Q: A tryptophan sits just ahead of the active-site cysteines in thioredoxin from Roseiconus lacunae, our target. How does a nanobody meet it?

Target sequence: MKEIGESDFQSVVLDSEGVVLVDFWATWCGPCQRQGPVIDELSTEMGKQFVFAKVDIDQHPNLAYEYGIEALPTLMVFKGGKAVEQLVGMHDADQLRKSLESAAAE

Starting nanobody: QVQLQESGGGLVQAGGSLRLSCVASGRISNLDLSVWFRQAPGKERKFVAAISEERTDYAESVKGRFTISRDNAKNTVHLQMNSLKPEDTAVYYCHSKNYALNRLYWGKGTQVTVSS

Folding the sequences together gives this model.
């Protein structure tokens, strides 16, 4: 899973024509530590179809502010550079796969 | 939903003082860390000061001039800004974190303008 921030969010997420999953997280967030491995395994399974990235909100507070992140973890699904779904809290692999495939089919 | 509301901004001459307040509206539990940021036009948002139960921290550019404080009974954080300079001109944002709940709180900002 690619770590991104303010300098590469535009190119990795907003300029992408496909589907991107972004994990907004922090080191002090216990549930975030459990969510990361789930997304890492999905990226191994589906990395040719979808882009997987994470943003540390302590290192990049302006991104967290811009997207209104108020609870961690928050996962956002982008398609064609537009946010199409916001998933607050932990989600398992099946839930994430369904969200990604749904975004791709639109 | 919980919101942070900043107040106390305005226009002041260099050498003057302002006191900013950040009040948490709604029902929130303890705020573990509260932070003031500022953003000048065309610049990235920068750290100004932080307060937790144990300590305060300041950006080097404001040490000795700014004082952060907290009134826990009122869920209010203050920033006393003395000896203001034109380079202090910015929108000042309040931000708070609750570690146990994995929550972040953001204010909308208050404008501070320091004229020479």
């Amino acid at each position: 899973m690619k770590e991104i921030g303010e300098s590469d969010f535009q190119s990795v997420v907003l300029d992408s024509e496909g589907v991107v999953l972004v994990d907004f997280w922090a080191t002090w967030c216990g549930p975030c530590q459990r969510q990361g491995p789930v997304i890492d395994e999905l990226s191994t399974e589906m990395g040719k179809q979808f882009v997987f990235a994470k943003v540390d909100i302590d290192q990049h507070p302006n991104l967290a502010y811009e997207y209104g992140i108020e609870a961690l973890p928050t996962l956002m699904v982008f398609k064609g550079g537009k946010a199409v779904e916001q998933l607050v809290g932990m989600h398992d692999a099946d839930q994430l796969r369904k969200s990604l495939e749904s975004a791709a089919a639109e | 939903q919980v919101q942070l509301q900043e107040s106390g901004g305005g226009l002041v001459q260099a050498g003057g003082s302002l006191r900013l307040s950040c009040v948490a509206s709604g029902r929130i539990s303890n705020l573990d860390l509260s932070v003031w940021f500022r953003q000048a036009p065309g610049k990235e948002r920068k750290f100004v000061a932080a307060i937790s139960e144990e300590r305060t921290d300041y950006a080097e550019s404001v040490k000795g001039r700014f004082t952060i404080s907290r009134d826990n009974a009122k869920n209010t954080v203050h920033l006393q800004m003395n000896s203001l300079k034109p380079e202090d001109t910015a929108v000042y944002y309040c931000h708070s974190k609750n570690y146990a709940l994995n929550r972040l709180y953001w204010g909308k900002g208050t404008q501070v303008t320091v004229s020479s």

A: Every structure and binding outcome here is computed, not measured. Numbering runs sequentially along each chain, with no antibody scheme. The nanobody's CDR3 loop lies against that tryptophan, Trp28, and the target's Glu70 to Leu72 stretch, while its framework covers the target's Tyr65. Substitutions are always in the nanobody, at CDR3 positions unless noted, and the residues they touch are the target's.

Q: The first step makes K97R, Y99W and L104F. Lys97 forms a salt bridge with Asp58, and Tyr99 rests on Trp28. Leu104 nestles among Trp28, Ile57, Ile69, Glu70 and Leu72, with a backbone hydrogen bond to Glu70. Would that be an upgrade for binding?

A: No, a large predicted downgrade, with no reliable pose. All three side chains grow, so crowding is plausible.

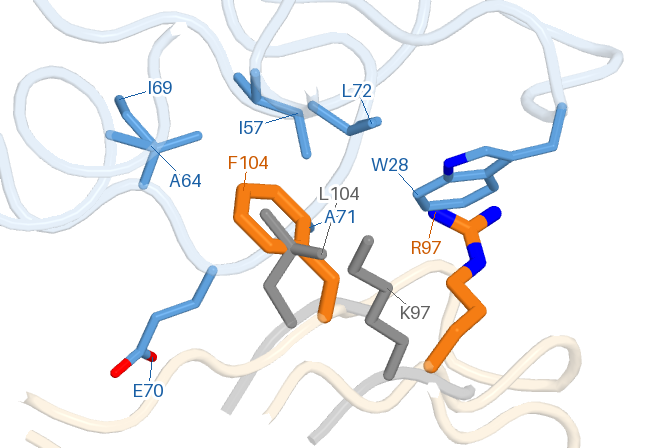
L104F and K97R near the target's Trp28, Ile57 and Ile69, with old side chains gray, new ones orange and target residues blue. These views use one predicted model apiece and draw its polar contacts as dashes; the text goes by what most predictions agree on, which may be fewer bonds.

Q: Next come Y99F, R103K and L104S, where Tyr99 meets Trp28, Arg103 leans on Ala71 and Leu104 fills its hydrophobic niche. Up, down, or flat?

A: Far down, with no trustworthy model of the complex. Small, polar serine probably cannot replace leucine's packing.

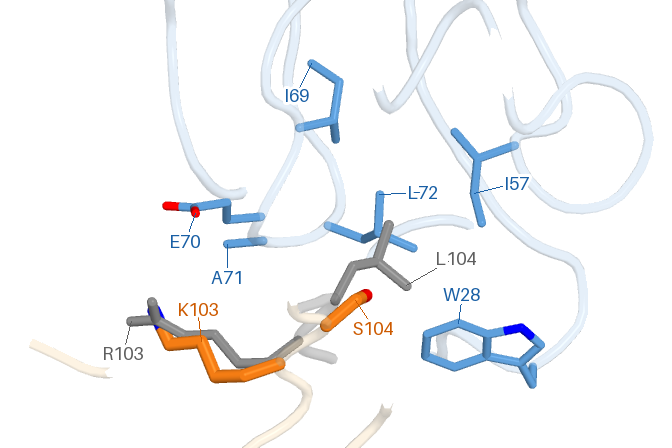
L104S and R103K, laid onto the earlier pose, beside the target's Trp28, Ile57 and Ala71.

Q: Asn102 touches Cys29, Pro31 and Leu72, and its backbone bonds to Leu72's. Does N102W, with K97T at the salt bridge and L104K in the niche, impair binding?

A: Yes, severely, in the prediction, and placement is uncertain. Losing a charge pair while pushing a charge among hydrophobic residues could explain it.

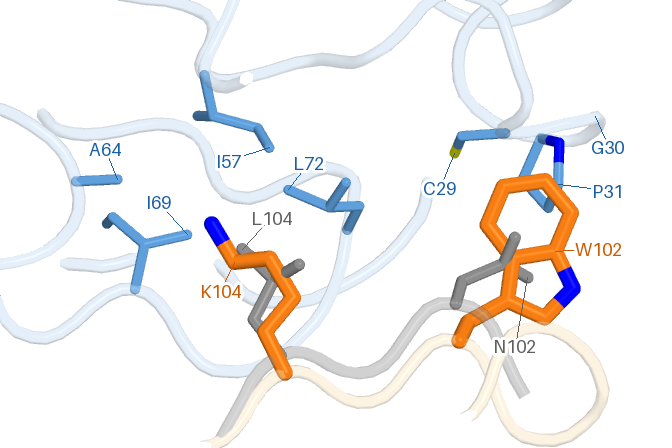
N102W and L104K, laid onto the earlier pose, near the target's Cys29, Pro31 and Ile57.

Q: Suppose someone swapped in N98R, Y99F and N102Q. Asn98 only grazes Trp28, Tyr99 lies against it, and Asn102 is beside Pro31. An upgrade?

A: No, a steep predicted downgrade. Without a dependable pose, the cause stays unclear.

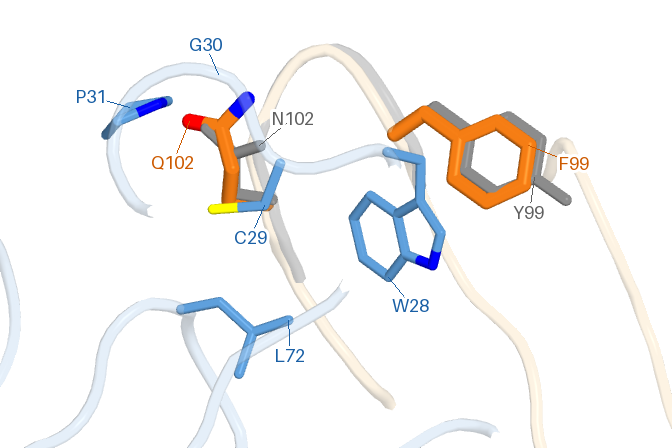
N102Q and Y99F with the target's Trp28, Cys29 and Pro31.

Q: K97E, N102L and L104V alter the contacts with Asp58, Pro31 and the niche, respectively. Which way does binding go?

A: Down, by the computation. Glu97 packs against and hydrogen-bonds to Trp28, but faces Asp58 with the same charge. Leu102 gains Trp28 and gives up packing on Leu72, while Val104 no longer reaches Ile69 or Leu72. Both backbone bonds survive, so repulsion and a half-filled niche are the likely costs.

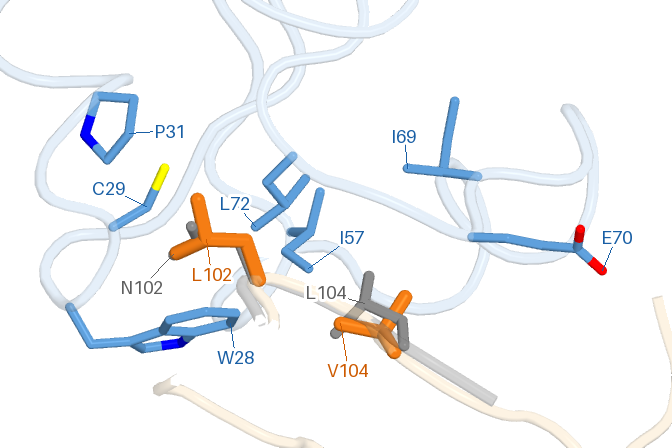
N102L and L104V among the target's Trp28, Pro31, Ile69 and Leu72.

Q: Do K97N, Y99W and L104V, replacing the residues at Asp58, at Trp28 and in the niche, impair binding?

A: Yes, predicted binding falls sharply, and no pose is convincing. Asparagine cannot form the salt bridge, and valine may again fall short.

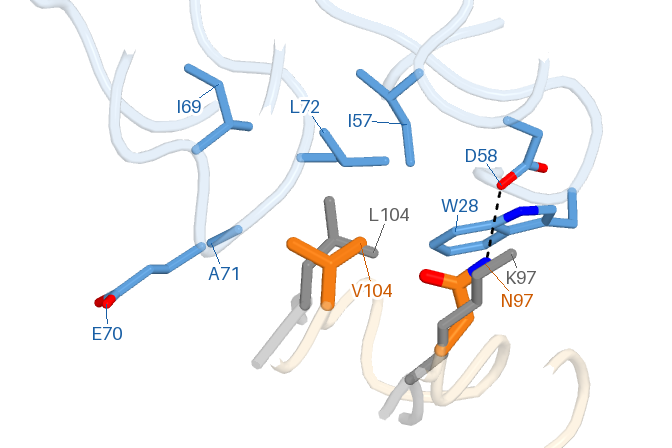
L104V and K97N near the target's Ile57, Asp58 and Ile69.

Q: Suppose N30K and L33V, at CDR1 positions without lasting target contact, join N102F, where asparagine meets Cys29, Pro31 and Leu72. An upgrade?

A: Yes, a predicted upgrade, and this becomes the running best. Phe102 keeps those contacts and the backbone bond while adding Trp28. The ring plausibly suits this nonpolar surface, though the CDR1 substitutions, still out of contact, may contribute indirectly.

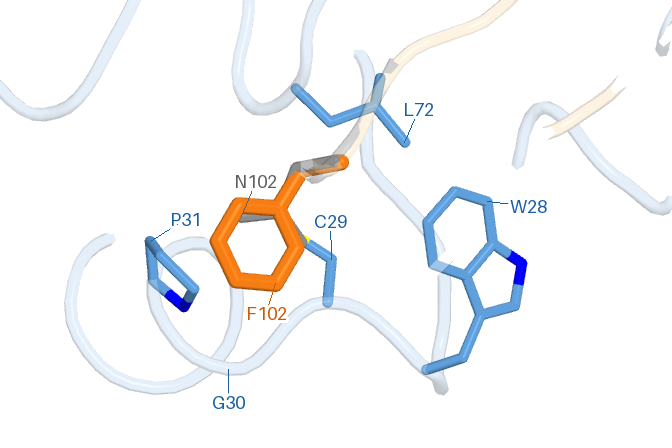
N102F against the target's Trp28, Cys29, Pro31 and Leu72.

Q: On that new background come R55G, K97A and R103L. Arg55, in CDR2, has no stable contact, Lys97 pairs with Asp58, and Arg103 touches Ala71. Up, down, or flat?

A: Far down in the prediction, with the pose unresolved. The missing salt bridge is one suspect.

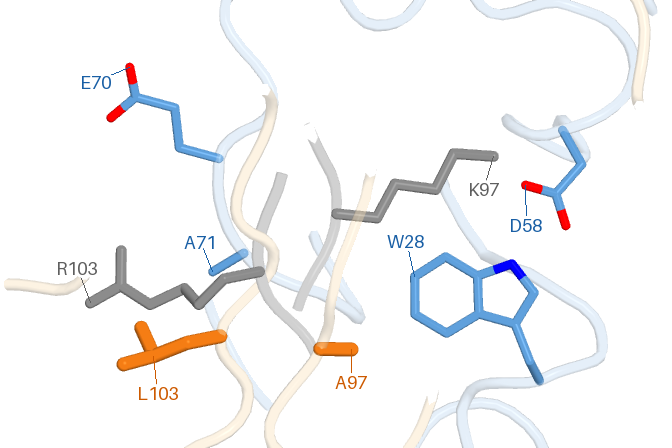
R103L and K97A near the target's Asp58, Glu70 and Ala71.

Q: Does binding suffer from I28V in CDR1 and R55G, both at noncontacting positions, plus F102G, which removes the ring from Trp28, Cys29, Pro31 and Leu72?

A: Yes, predicted binding is impaired. Gly102 retains only the backbone bond to Leu72, although Lys97 now touches Trp28. Val28 and Gly55 remain out of contact. Lost packing or a floppier loop may be responsible.

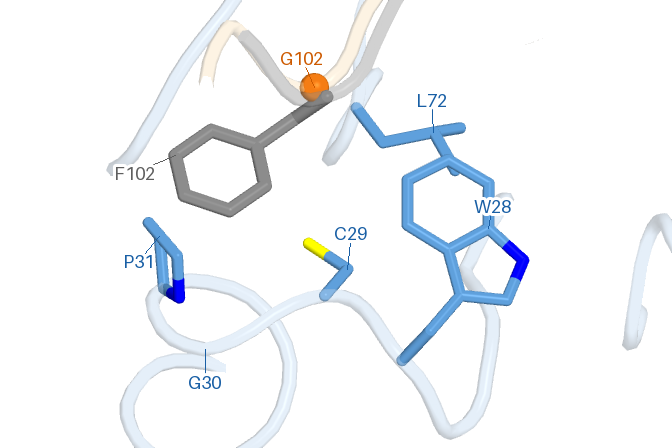
F102G beside the target's Trp28, Pro31 and Leu72.

Q: Suppose Y99E and F102Y replace the rings on Trp28, and L104E replaces the niche's leucine. An upgrade?

A: No, a major predicted downgrade, with no credible pose. Burying a carboxylate near Ile57 and Ile69 would probably be costly.

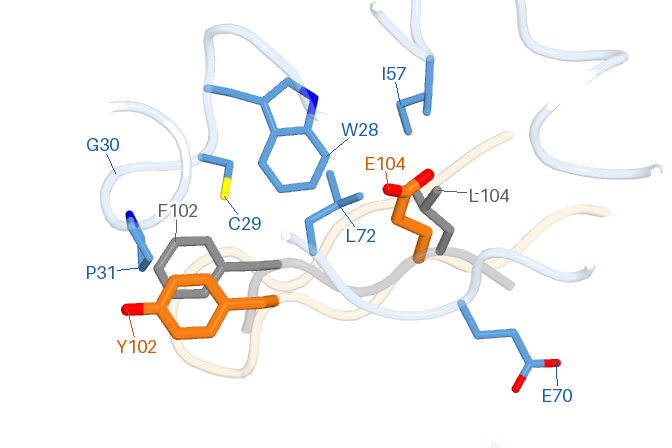
F102Y and L104E near the target's Trp28, Pro31 and Ile57.

Q: K97S, Y99F and R103V change the partners of Asp58, Trp28 and Ala71. Up, down, or flat?

A: Steeply down, and the modelled placement is unreliable. Two positive charges disappear near the target's acidic Asp58 and Glu70, which may matter.

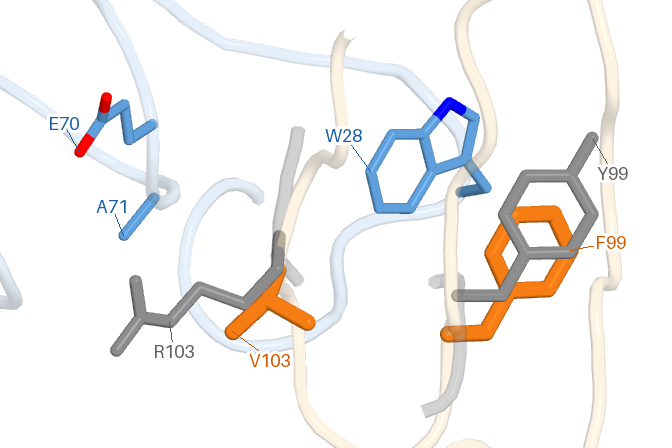
Y99F and R103V with the target's Trp28, Glu70 and Ala71.

Q: Do F102G, R103F and L104M, along the segment touching Pro31, Ala71 and the niche, impair binding?

A: Yes, heavily, as computed, leaving no firm pose. Changing three consecutive residues might unsettle the backbone pairing with Glu70 and Leu72.

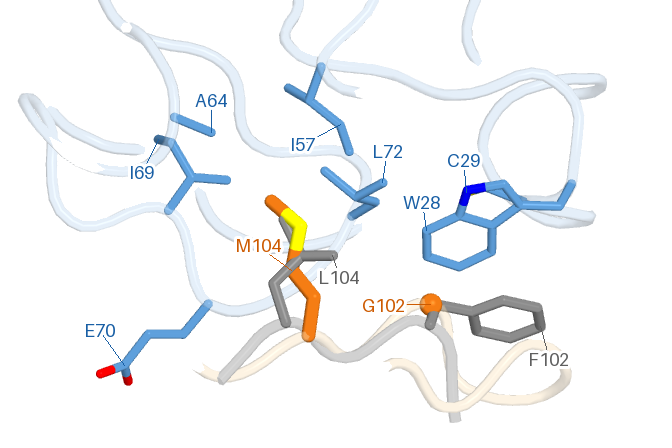
L104M and F102G near the target's Trp28, Ile57 and Leu72.

Q: Suppose K97A, Y99A and F102D replace the lysine at Asp58 and the rings at Trp28. Would that be an upgrade?

A: No, a large predicted downgrade, without a settled pose. Removing the salt bridge and both rings probably leaves too little grip.

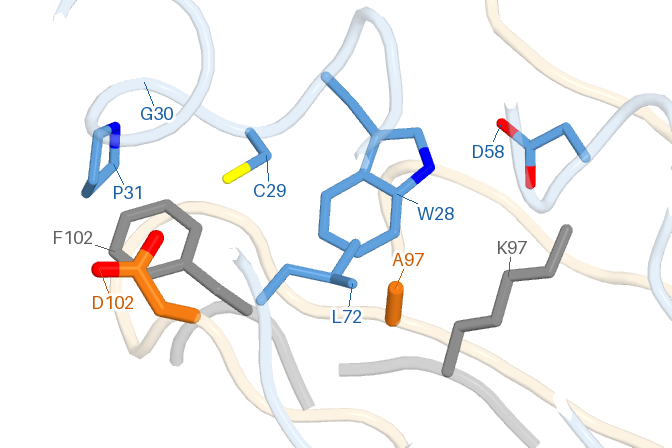
F102D and K97A near the target's Trp28, Pro31 and Asp58.

Q: K97R, Y99V and F102I change that same lysine and those same rings. Which way does binding move?

A: Far down, says the prediction. Arg97 keeps the salt bridge, and all three new residues touch Trp28. Ile102 also packs against Cys29, Pro31 and Leu72, but the backbone bond to Leu72 is gone. Perhaps its branched side chain disturbs the loop's alignment.

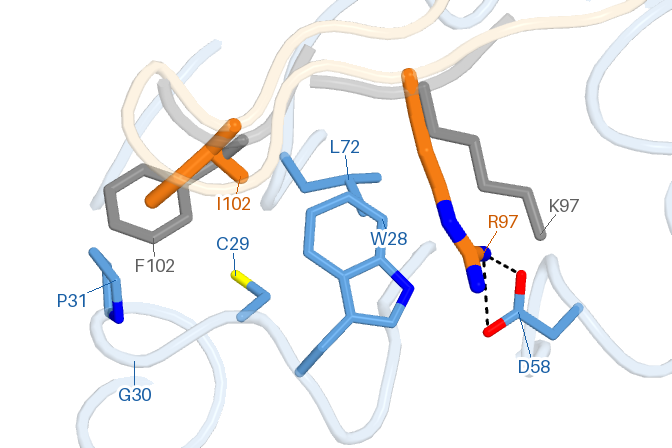
F102I and K97R with the target's Trp28, Asp58 and Leu72.

Q: Asn98 skims Trp28, Tyr99 rests on it, and Phe102 spans Trp28, Cys29, Pro31 and Leu72. Do N98H, Y99F and F102S impair binding?

A: No, they improve predicted binding, giving a new running best. His98 still only brushes Trp28, Phe99 stays against it, and Lys97 joins in. Ser102 touches just Leu72 and keeps the backbone bond. These contacts do not readily explain the gain, but they show that position 102 need not be bulky.

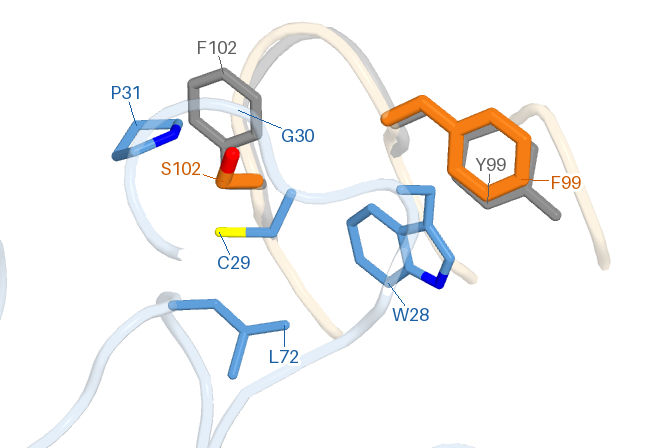
F102S and Y99F beside the target's Trp28, Pro31 and Leu72.

Q: From there, suppose F99I, S102N and L104Y replace the residues on Trp28, on Leu72 and in the niche. An upgrade?

A: No, a severe predicted downgrade, with no secure pose. Asn102 is accommodated in the starting design, so suspicion falls more on the lost ring at 99 or an oversized tyrosine at 104.

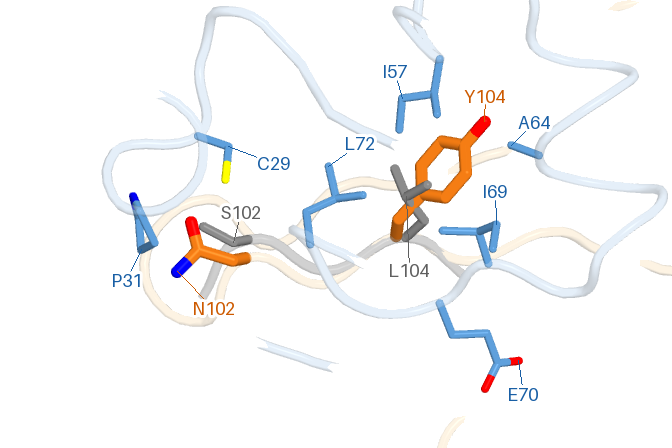
L104Y and S102N near the target's Pro31, Ile57 and Leu72.

Q: Which design comes out best overall?

A: The one carrying N30K, L33V, N98H, Y99F and N102S relative to the start. It is predicted to bind better, with a confidently modelled interface.

Final nanobody: QVQLQESGGGLVQAGGSLRLSCVASGRISKLDVSVWFRQAPGKERKFVAAISEERTDYAESVKGRFTISRDNAKNTVHLQMNSLKPEDTAVYYCHSKHFALSRLYWGKGTQVTVSS

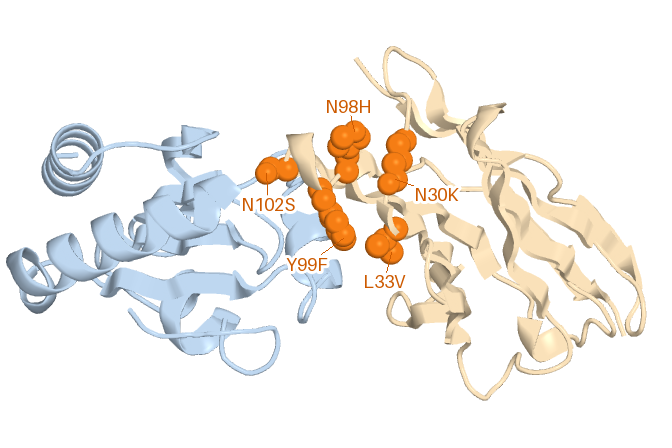
The whole final complex, target pale blue and nanobody pale orange, with side chains that differ from the start as orange spheres.

Q: What does this target want from a binder?

A: The predictions favor a CDR3 whose backbone pairs with the target's Glu70 and Leu72 through positions 104 and 102. They favor leucine in the hydrophobic niche at 104, lysine at 97 facing Asp58, phenylalanine or tyrosine at 99 against Trp28, and arginine at 103 over Ala71. Position 102 accepts serine, phenylalanine or asparagine, each with the backbone bond intact.

The framework supplies the rest in the final model. Its Phe37 meets the target's Pro61, Arg45 engages Asn62 and Tyr65, and Trp106 covers Ala64 and Tyr65 while bonding to Ile69's backbone. Its Glu44 remains near the target's like-charged Glu6, an untested pairing.

The predictions argue against an acid facing Asp58, charge or a changed size in the niche, and losing the backbone pairing. Every step that replaces Lys97, Arg103 or Leu104 fares worse, though substitutions always come in groups, so no single one's effect is isolated.